# Designing a nanobody against a BolA-like protein

The target is a BolA-like protein from Betaproteobacteria.

Target sequence: MKPTPEALLQRLKQHFPDAHITVQDDSHHHRGHAGAAGGAGHFAVTLVSPVFAGLPTVRRHRLVYDAVADWMPHRIHALSIRAEVPGN

Starting nanobody, numbered sequentially rather than by an antibody scheme: EVKLVESGGGLVQPGGSLRLSCAASGSGFIIKAMGWYRQTPGKQRDLVADITSGGSTDYGDSVKGRFTISRDNTKNTVYLQMNSLKPEDTAVYYCYGEINEGVVYWGQGTQVTVSS

Modelled complex:
Amino acid sequence: MKPTPEALLQRLKQHFPDAHITVQDDSHHHRGHAGAAGGAGHFAVTLVSPVFAGLPTVRRHRLVYDAVADWMPHRIHALSIRAEVPGN
Amino acid sequence: EVKLVESGGGLVQPGGSLRLSCAASGSGFIIKAMGWYRQTPGKQRDLVADITSGGSTDYGDSVKGRFTISRDNTKNTVYLQMNSLKPEDTAVYYCYGEINEGVVYWGQGTQVTVSS
């Protein structure tokens, strides 16, 4: 049973309280297809946080999926991540 | 779509060794990092080890010195050599992979049981 976008947002805010976060449910399987194989979802997330400063992209992404590792693979099948440092 | 398949789990006595494999299959992707998490009953899922395409490795504190992650770039496969296994290493081991521009996939897990 996949999380709602709101549940994922709340989990990410707990782990990244200073972040601006967007969550999008990209699961094609959310269309109610009979496959039911889509017990897990595909989400796209963007996080903008100073916590990523000084990290290579791969390490930024690891911080993000550490926060939801307990949902893998049965609730979240795939996670698309943009992890950015606040600009200016 | 990318699929990750773990293998090599099983039952082993304390002090023994196992080697886990995780293969990424599919087409049109570049592996940026691969690694392992494990789920112990009643506990949160913990990072075991990962390795980047550039060869940088990271290990969980409880496995440093006992586990070694390696990769075979030609096969999109990572290996986890687990030595000096202890009962507390008993867990389901999940492979993960980051591909392309930040897309992360997980495998279905393989059981490792360390018991006499």

All structures and outcomes here are computed predictions, and none has been confirmed by experiment.

## CDR3 and its neighbouring loops

Trial 1 makes Y96R+G102A in the starting design. Binder Tyr96 packs against and hydrogen bonds to target Tyr65, while binder Gly102 shares a backbone hydrogen bond with target Ile81. In this variant, the predicted interaction is greatly weakened. No reliable bound structure emerges, so contacts cannot explain the loss, and the starting design remains the running best.

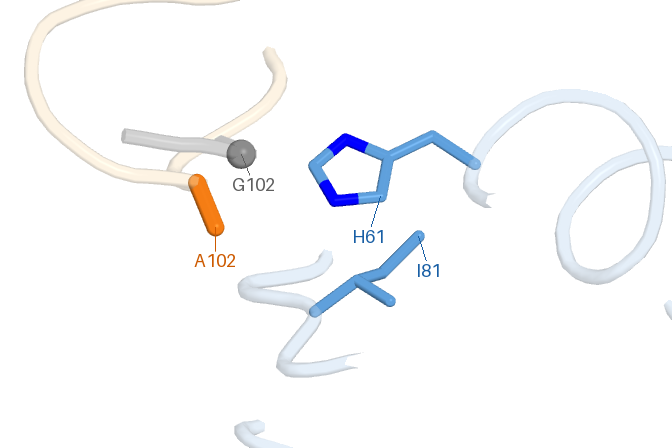
G102A near target His61 and Ile81, with the old side chain gray, the new one orange and target residues blue. The close-ups each come from a single predicted structure, whose polar contacts are dashed; the text goes by what most predictions agree on, which may be fewer bonds.

Trial 2, D58E+Y96W, alters binder Asp58, which forms a salt bridge with target Arg62, and the tyrosine facing target Tyr65. The computed effect is unfavorable for binding. The new contacts are uncertain, but both side chains grow while keeping their character, so size may be the difficulty.

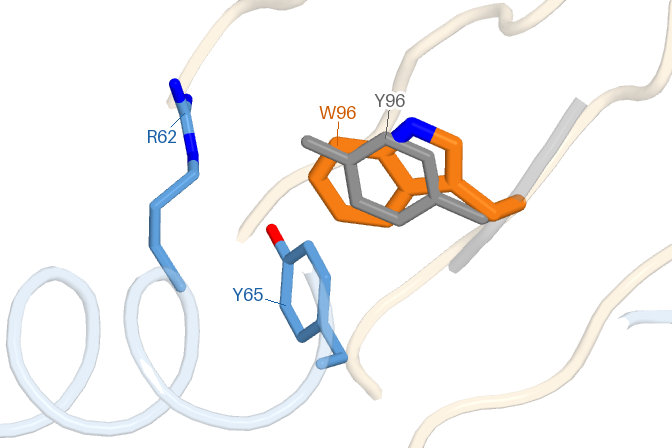
Y96W beside target Arg62 and Tyr65.

Trial 3 is I30P+K32L+E98L. In the binder, Ile30 makes no lasting contact, Lys32 grazes target Val58, and Glu98 rests against and hydrogen bonds to target His61. Predicted binding deteriorates. The pose is unresolved, though leucine cannot supply that hydrogen bond.

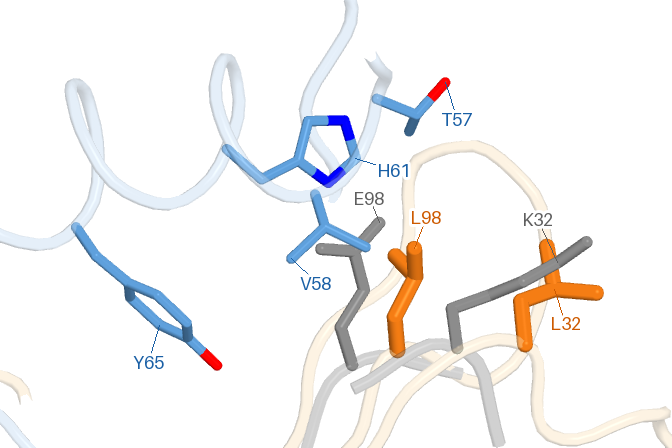
E98L and K32L with target Thr57, Val58, His61 and Tyr65.

Trial 4, G28S+F29E+E98L, again replaces the partner of target His61, now with binder Gly28 and Phe29, neither a steady contact. The modelled interaction is weakened, with no dependable pose. The shared E98L is the natural suspect, although it is not tested alone.

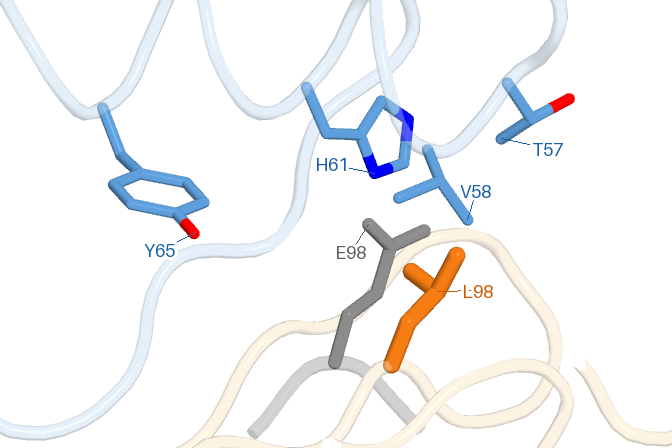
E98L among target Thr57, Val58, His61 and Tyr65.

Trial 5, K32L+G102S, changes the lysine near target Val58 and the glycine paired with target Ile81. The predicted effect is unfavorable. No clear placement results; glycine may offer a compactness or backbone freedom that serine lacks.

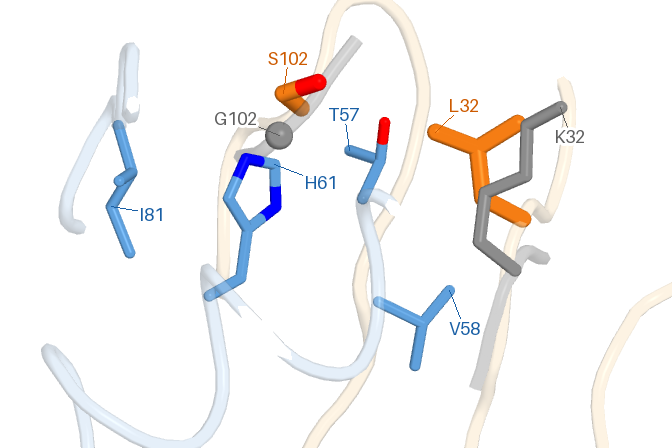
G102S and K32L with target Thr57, Val58, His61 and Ile81.

## CDR2 and the target's arginines

Trial 6 is D50N+S56N+G102R. Binder Asp50 forms salt bridges with target Arg59 and Arg62, binder Ser56 brushes target Arg59, and binder Gly102 pairs with the target strand. Predicted binding deteriorates sharply. The geometry is unknown, but removing an acid and adding a base plausibly suits this arginine-bearing surface poorly.

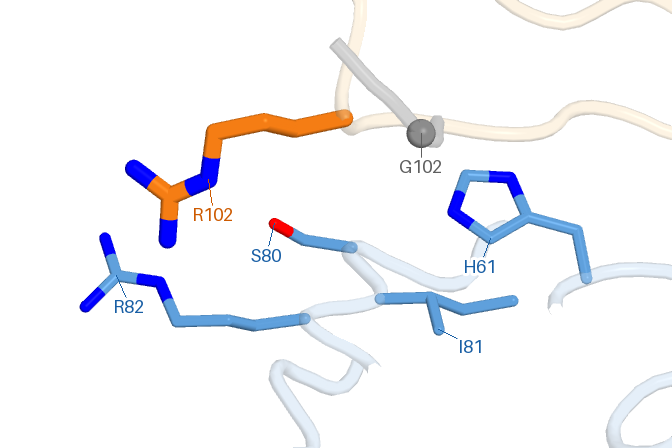
G102R with target His61, Ser80, Ile81 and Arg82.

Trial 7, T52F+E98L+V103N, replaces binder Thr52, which skims target Val58 and Arg59, along with the glutamate on target His61 and the valine against target Ser80. The computed interaction is much weakened. Without a trustworthy pose, the cost cannot be divided among the substitutions.

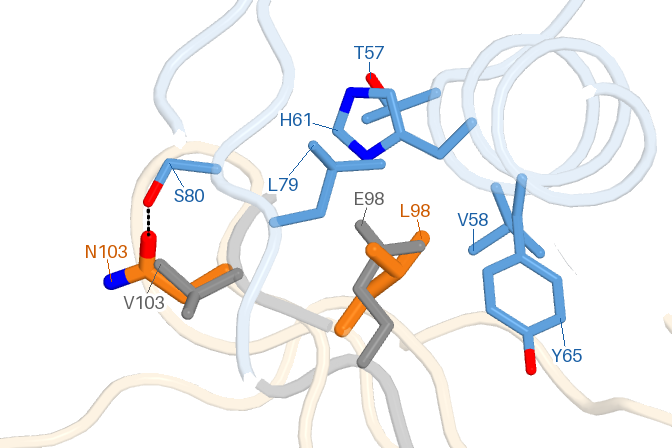
E98L and V103N with target Thr57, Val58, His61, Tyr65, Leu79 and Ser80.

Trial 8 is A33V+D58Q+Y96F. Binder Ala33 lightly touches target Val58, while binder Asp58 and Tyr96 engage target Arg62 and Tyr65, respectively. The predicted effect is strongly unfavorable, and the complex is poorly defined. Glutamine lacks the charge for a salt bridge and phenylalanine the hydroxyl for a hydrogen bond; either loss could contribute.

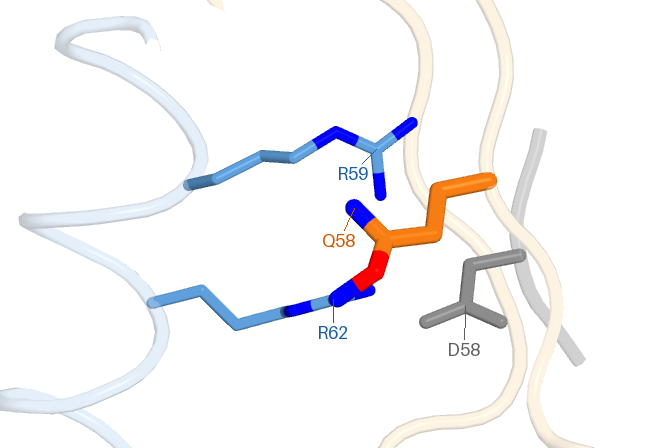
D58Q beside target Arg59 and Arg62.

## The strand edge and the adjoining helix

Trial 9, G102Q+Y105D, changes the glycine on target Ile81 and binder Tyr105, which lies against target His77 and Ala78. Modelled binding deteriorates greatly. New contacts cannot be assigned, but altering both ends of this CDR3 segment may unsettle its fit along the strand.

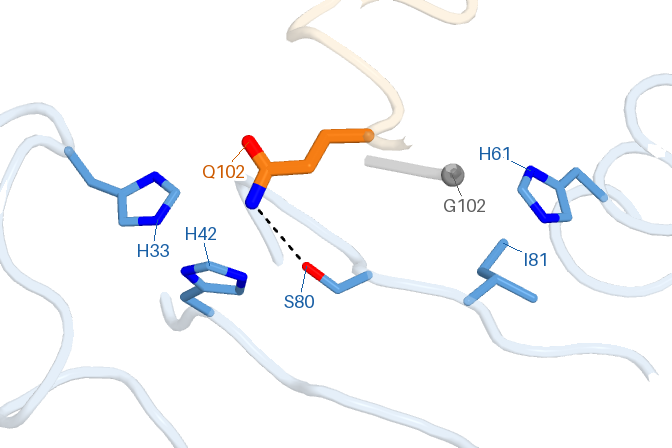
G102Q with target His33, His42, His61, Ser80 and Ile81.

Trial 10, S56Y+G102N, replaces the serine near target Arg59 and the same glycine. The predicted interaction is weakened and the pose uncertain. Asparagine can adopt some backbone shapes typical of glycine, so the result may point to limited room, though the tyrosine could also be responsible.

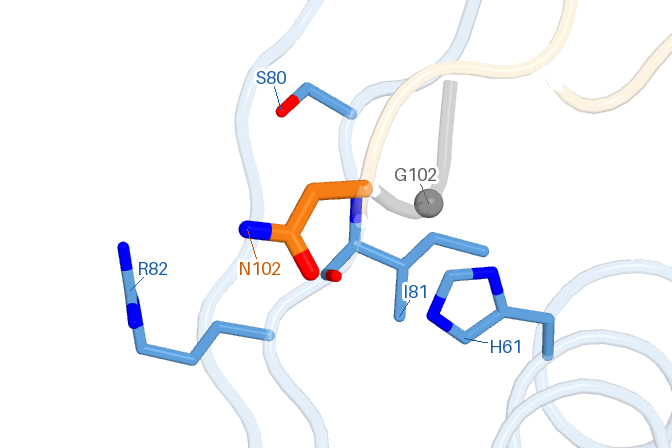
G102N near target His61, Ser80, Ile81 and Arg82.

Trial 11, Y96R+G102I, revisits the partners of target Tyr65 and Ile81. The computed effect is strongly unfavorable, with no reliable structure. Arginine may bring charge into a largely nonpolar contact, and branched isoleucine may restrict the loop.

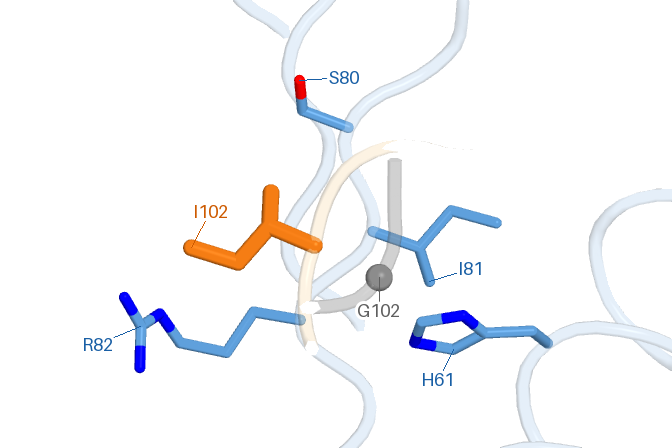
G102I near target His61, Ser80, Ile81 and Arg82.

Trial 12 is Y96L+V104A+Y105H. Binder Tyr96 and Val104 both contact target Tyr65, the valine also shares a backbone hydrogen bond with target Leu79, and binder Tyr105 covers target His77 and Ala78. Predicted binding deteriorates sharply. No pose is convincing; shrinking all three side chains may remove too much packing surface.

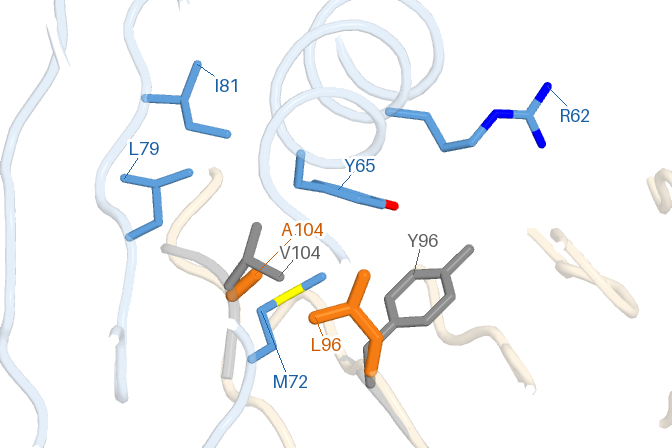
V104A and Y96L, laid onto the earlier design's pose, with target Arg62, Tyr65, Met72, Leu79 and Ile81.

Trial 13, G102A+V103Y, changes the neighbours that meet target Ile81 and Ser80. The modelled interaction is weakened. Added bulk beside the strand is a possible cause, but no firm pose supports it.

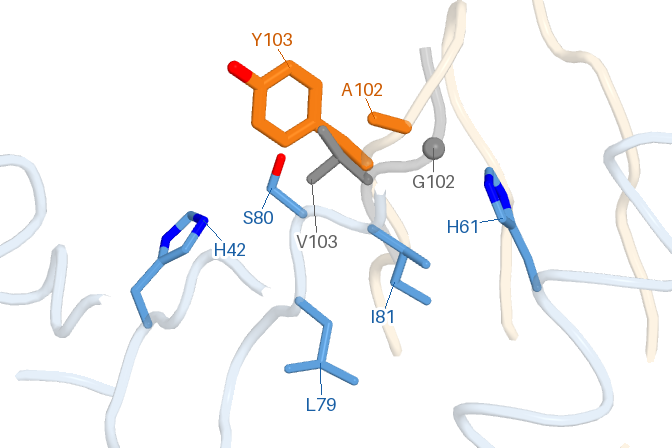
V103Y and G102A with target His42, His61, Leu79, Ser80 and Ile81.

Trial 14, D58N+E98Y+E101D, alters three binder acids: Asp58 on target Arg62, Glu98 on target His61, and Glu101, which just reaches target Ile81. The predicted effect is strongly unfavorable. The arrangement is unresolved, though the two lost carboxylates seem likelier causes than the shortened one.

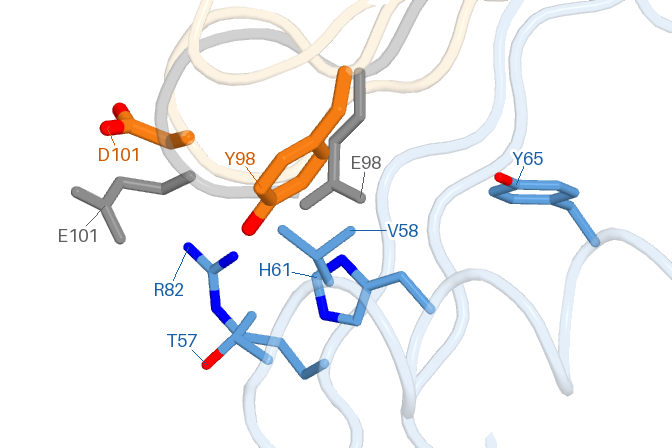
E98Y and E101D with target Thr57, Val58, His61, Tyr65 and Arg82.

Trial 15, I31L+G102S, changes binder Ile31, which has no stable target contact, and the glycine bonded to target Ile81. Computed binding deteriorates greatly, and the starting design is still the running best. With no settled pose, contacts do not explain why the loss exceeds that in trial 5.

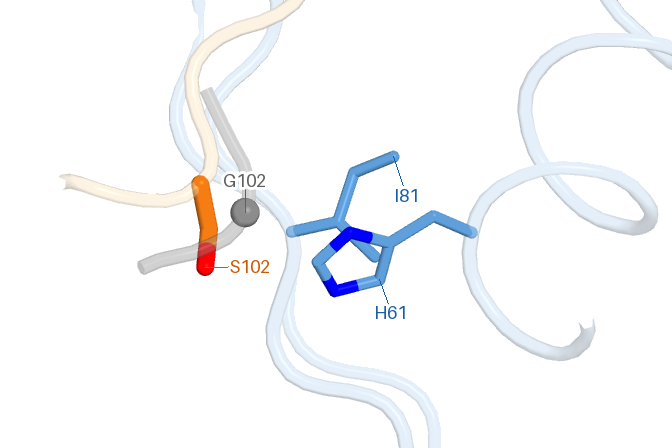
G102S beside target His61 and Ile81.

Trial 16 is Y96L+V103I+V104I. Binder Tyr96 hydrogen bonds to target Tyr65, binder Val103 rests on target Ser80, and binder Val104 contacts target Tyr65 and the Leu79 backbone. In this variant, the predicted interaction is strengthened, and it becomes the running best.

Binder Leu96 still packs against target Tyr65 without the hydrogen bond, while binder Ile103 only grazes target Ala78, Leu79 and Ser80. Binder Ile104 keeps the valine's contacts and also reaches target Ile81. Its extra carbon may fill the space between helix and strand. That would fit trial 12, where Leu96 accompanies a smaller residue at 104, but no substitution is isolated.

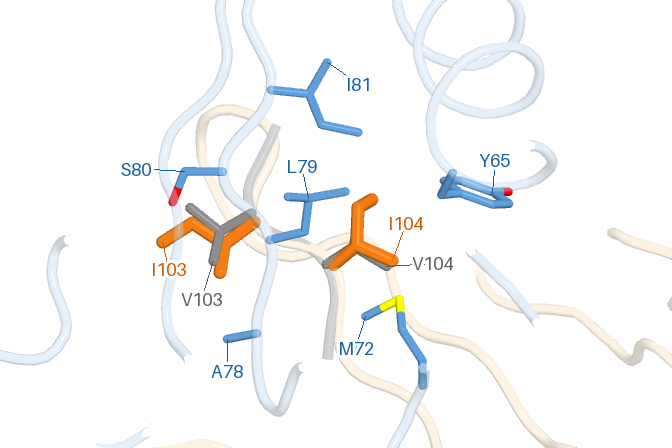
V104I and V103I with target Tyr65, Met72, Ala78, Leu79, Ser80 and Ile81.

## Around target His61 and Arg62

Trial 17 adds S56Q+E98D to the new running best. Here binder Ser56 brushes target Arg59, and binder Glu98 lies against target Val58 and His61, hydrogen bonding to the latter. The computed effect is strongly favorable for binding, and both substitutions are carried forward.

Binder Gln56 remains a marginal contact. Binder Asp98 keeps its packing and hydrogen bond with target His61 but leaves target Val58. Elsewhere, binder Ile104 gains packing against target Leu79, and binder Tyr105 loses target His77. The shorter acid may let CDR3 settle against the strand, although a contribution from Gln56 cannot be excluded.

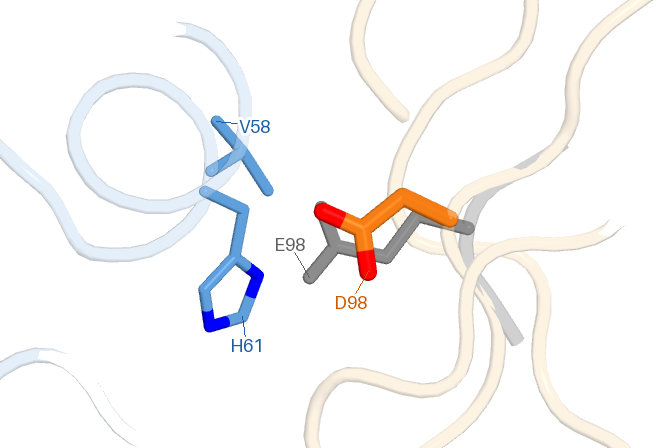
E98D beside target Val58 and His61.

Trial 18 is T52N+G102F+I104V. Binder Thr52 skims target Val58 and Arg59, binder Gly102 pairs with target Ile81, and binder Ile104 nestles among target Tyr65, Leu79 and Ile81. Predicted binding deteriorates sharply, so the running best stands.

Binder Asn52 makes no steady contact. Binder Phe102 retains the backbone hydrogen bond and meets target Arg82, so a side chain here need not break the pairing. Binder Val104 keeps its backbone bond and target Tyr65, but trades packing against target Leu79 and Ile81 for His61. Binder Tyr37 also loses target Ala69. New polar contacts join binder Glu1, Asp58 and Trp106 to target His30, Arg59 and His77, respectively, yet apparently do not offset poorer hydrophobic filling or possible loop strain.

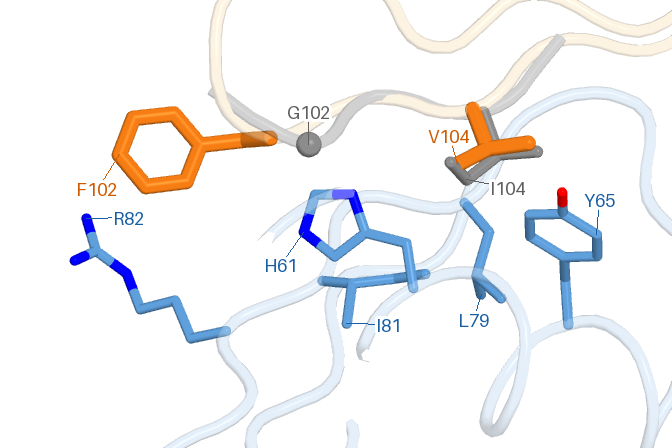
I104V and G102F with target His61, Tyr65, Leu79, Ile81 and Arg82.

Trial 19 is D50R+D58L+Y105S. Binder Asp50 forms salt bridges with target Arg59 and Arg62, binder Asp58 also pairs with that Arg62, and binder Tyr105 rests on target Ala78. The modelled interaction is greatly weakened, and the variant is set aside. No credible pose remains, probably because both acids are gone and a positive charge would face the arginines.

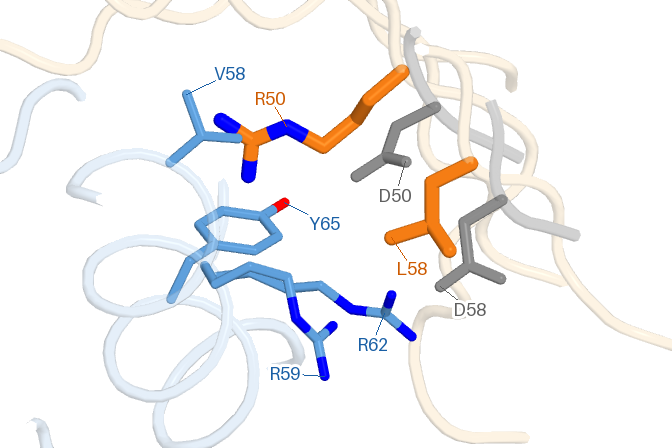
D50R and D58L with target Val58, Arg59, Arg62 and Tyr65.

## The interface as a whole

The best design is that of trial 17, carrying S56Q+Y96L+E98D+V103I+V104I. It is predicted to bind far better than the start, with a confidently modelled interface.

Final sequence: EVKLVESGGGLVQPGGSLRLSCAASGSGFIIKAMGWYRQTPGKQRDLVADITSGGQTDYGDSVKGRFTISRDNTKNTVYLQMNSLKPEDTAVYYCLGDINEGIIYWGQGTQVTVSS

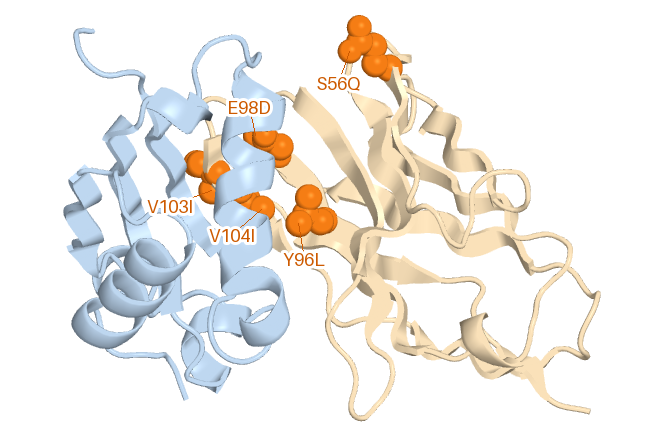
The final complex, with the target pale blue, the binder pale orange and side chains that differ from the start as orange spheres.

The predictions favor a hydrophobic centre around target Tyr65 and Met72, supplied by binder Leu96 and the framework residues Tyr37 and Trp106. Binder Ile104 links target Tyr65 to Leu79 and Ile81, and the backbones of binder Gly102 and Ile104 pair with that target strand. Further framework contacts, untested by substitution, include hydrogen bonds from Tyr37 to target Asp66 and from Arg45 to the backbone of target Ala69 and Met72, with binder Tyr94 against target Pro73.

Around this centre, the predictions favor acids: binder Asp50 and Asp58 for target Arg59 and Arg62, and the short Asp98 for target His61. They disfavor designs that neutralize or reverse these charges, replace binder Gly102 or Tyr105, put arginine or tryptophan at 96, or shrink the side chain at 104. Because every trial combines substitutions, these preferences are inferences, but together they point to glycine at 102, a well-filled aliphatic contact at 104 and carboxylates facing the target helix.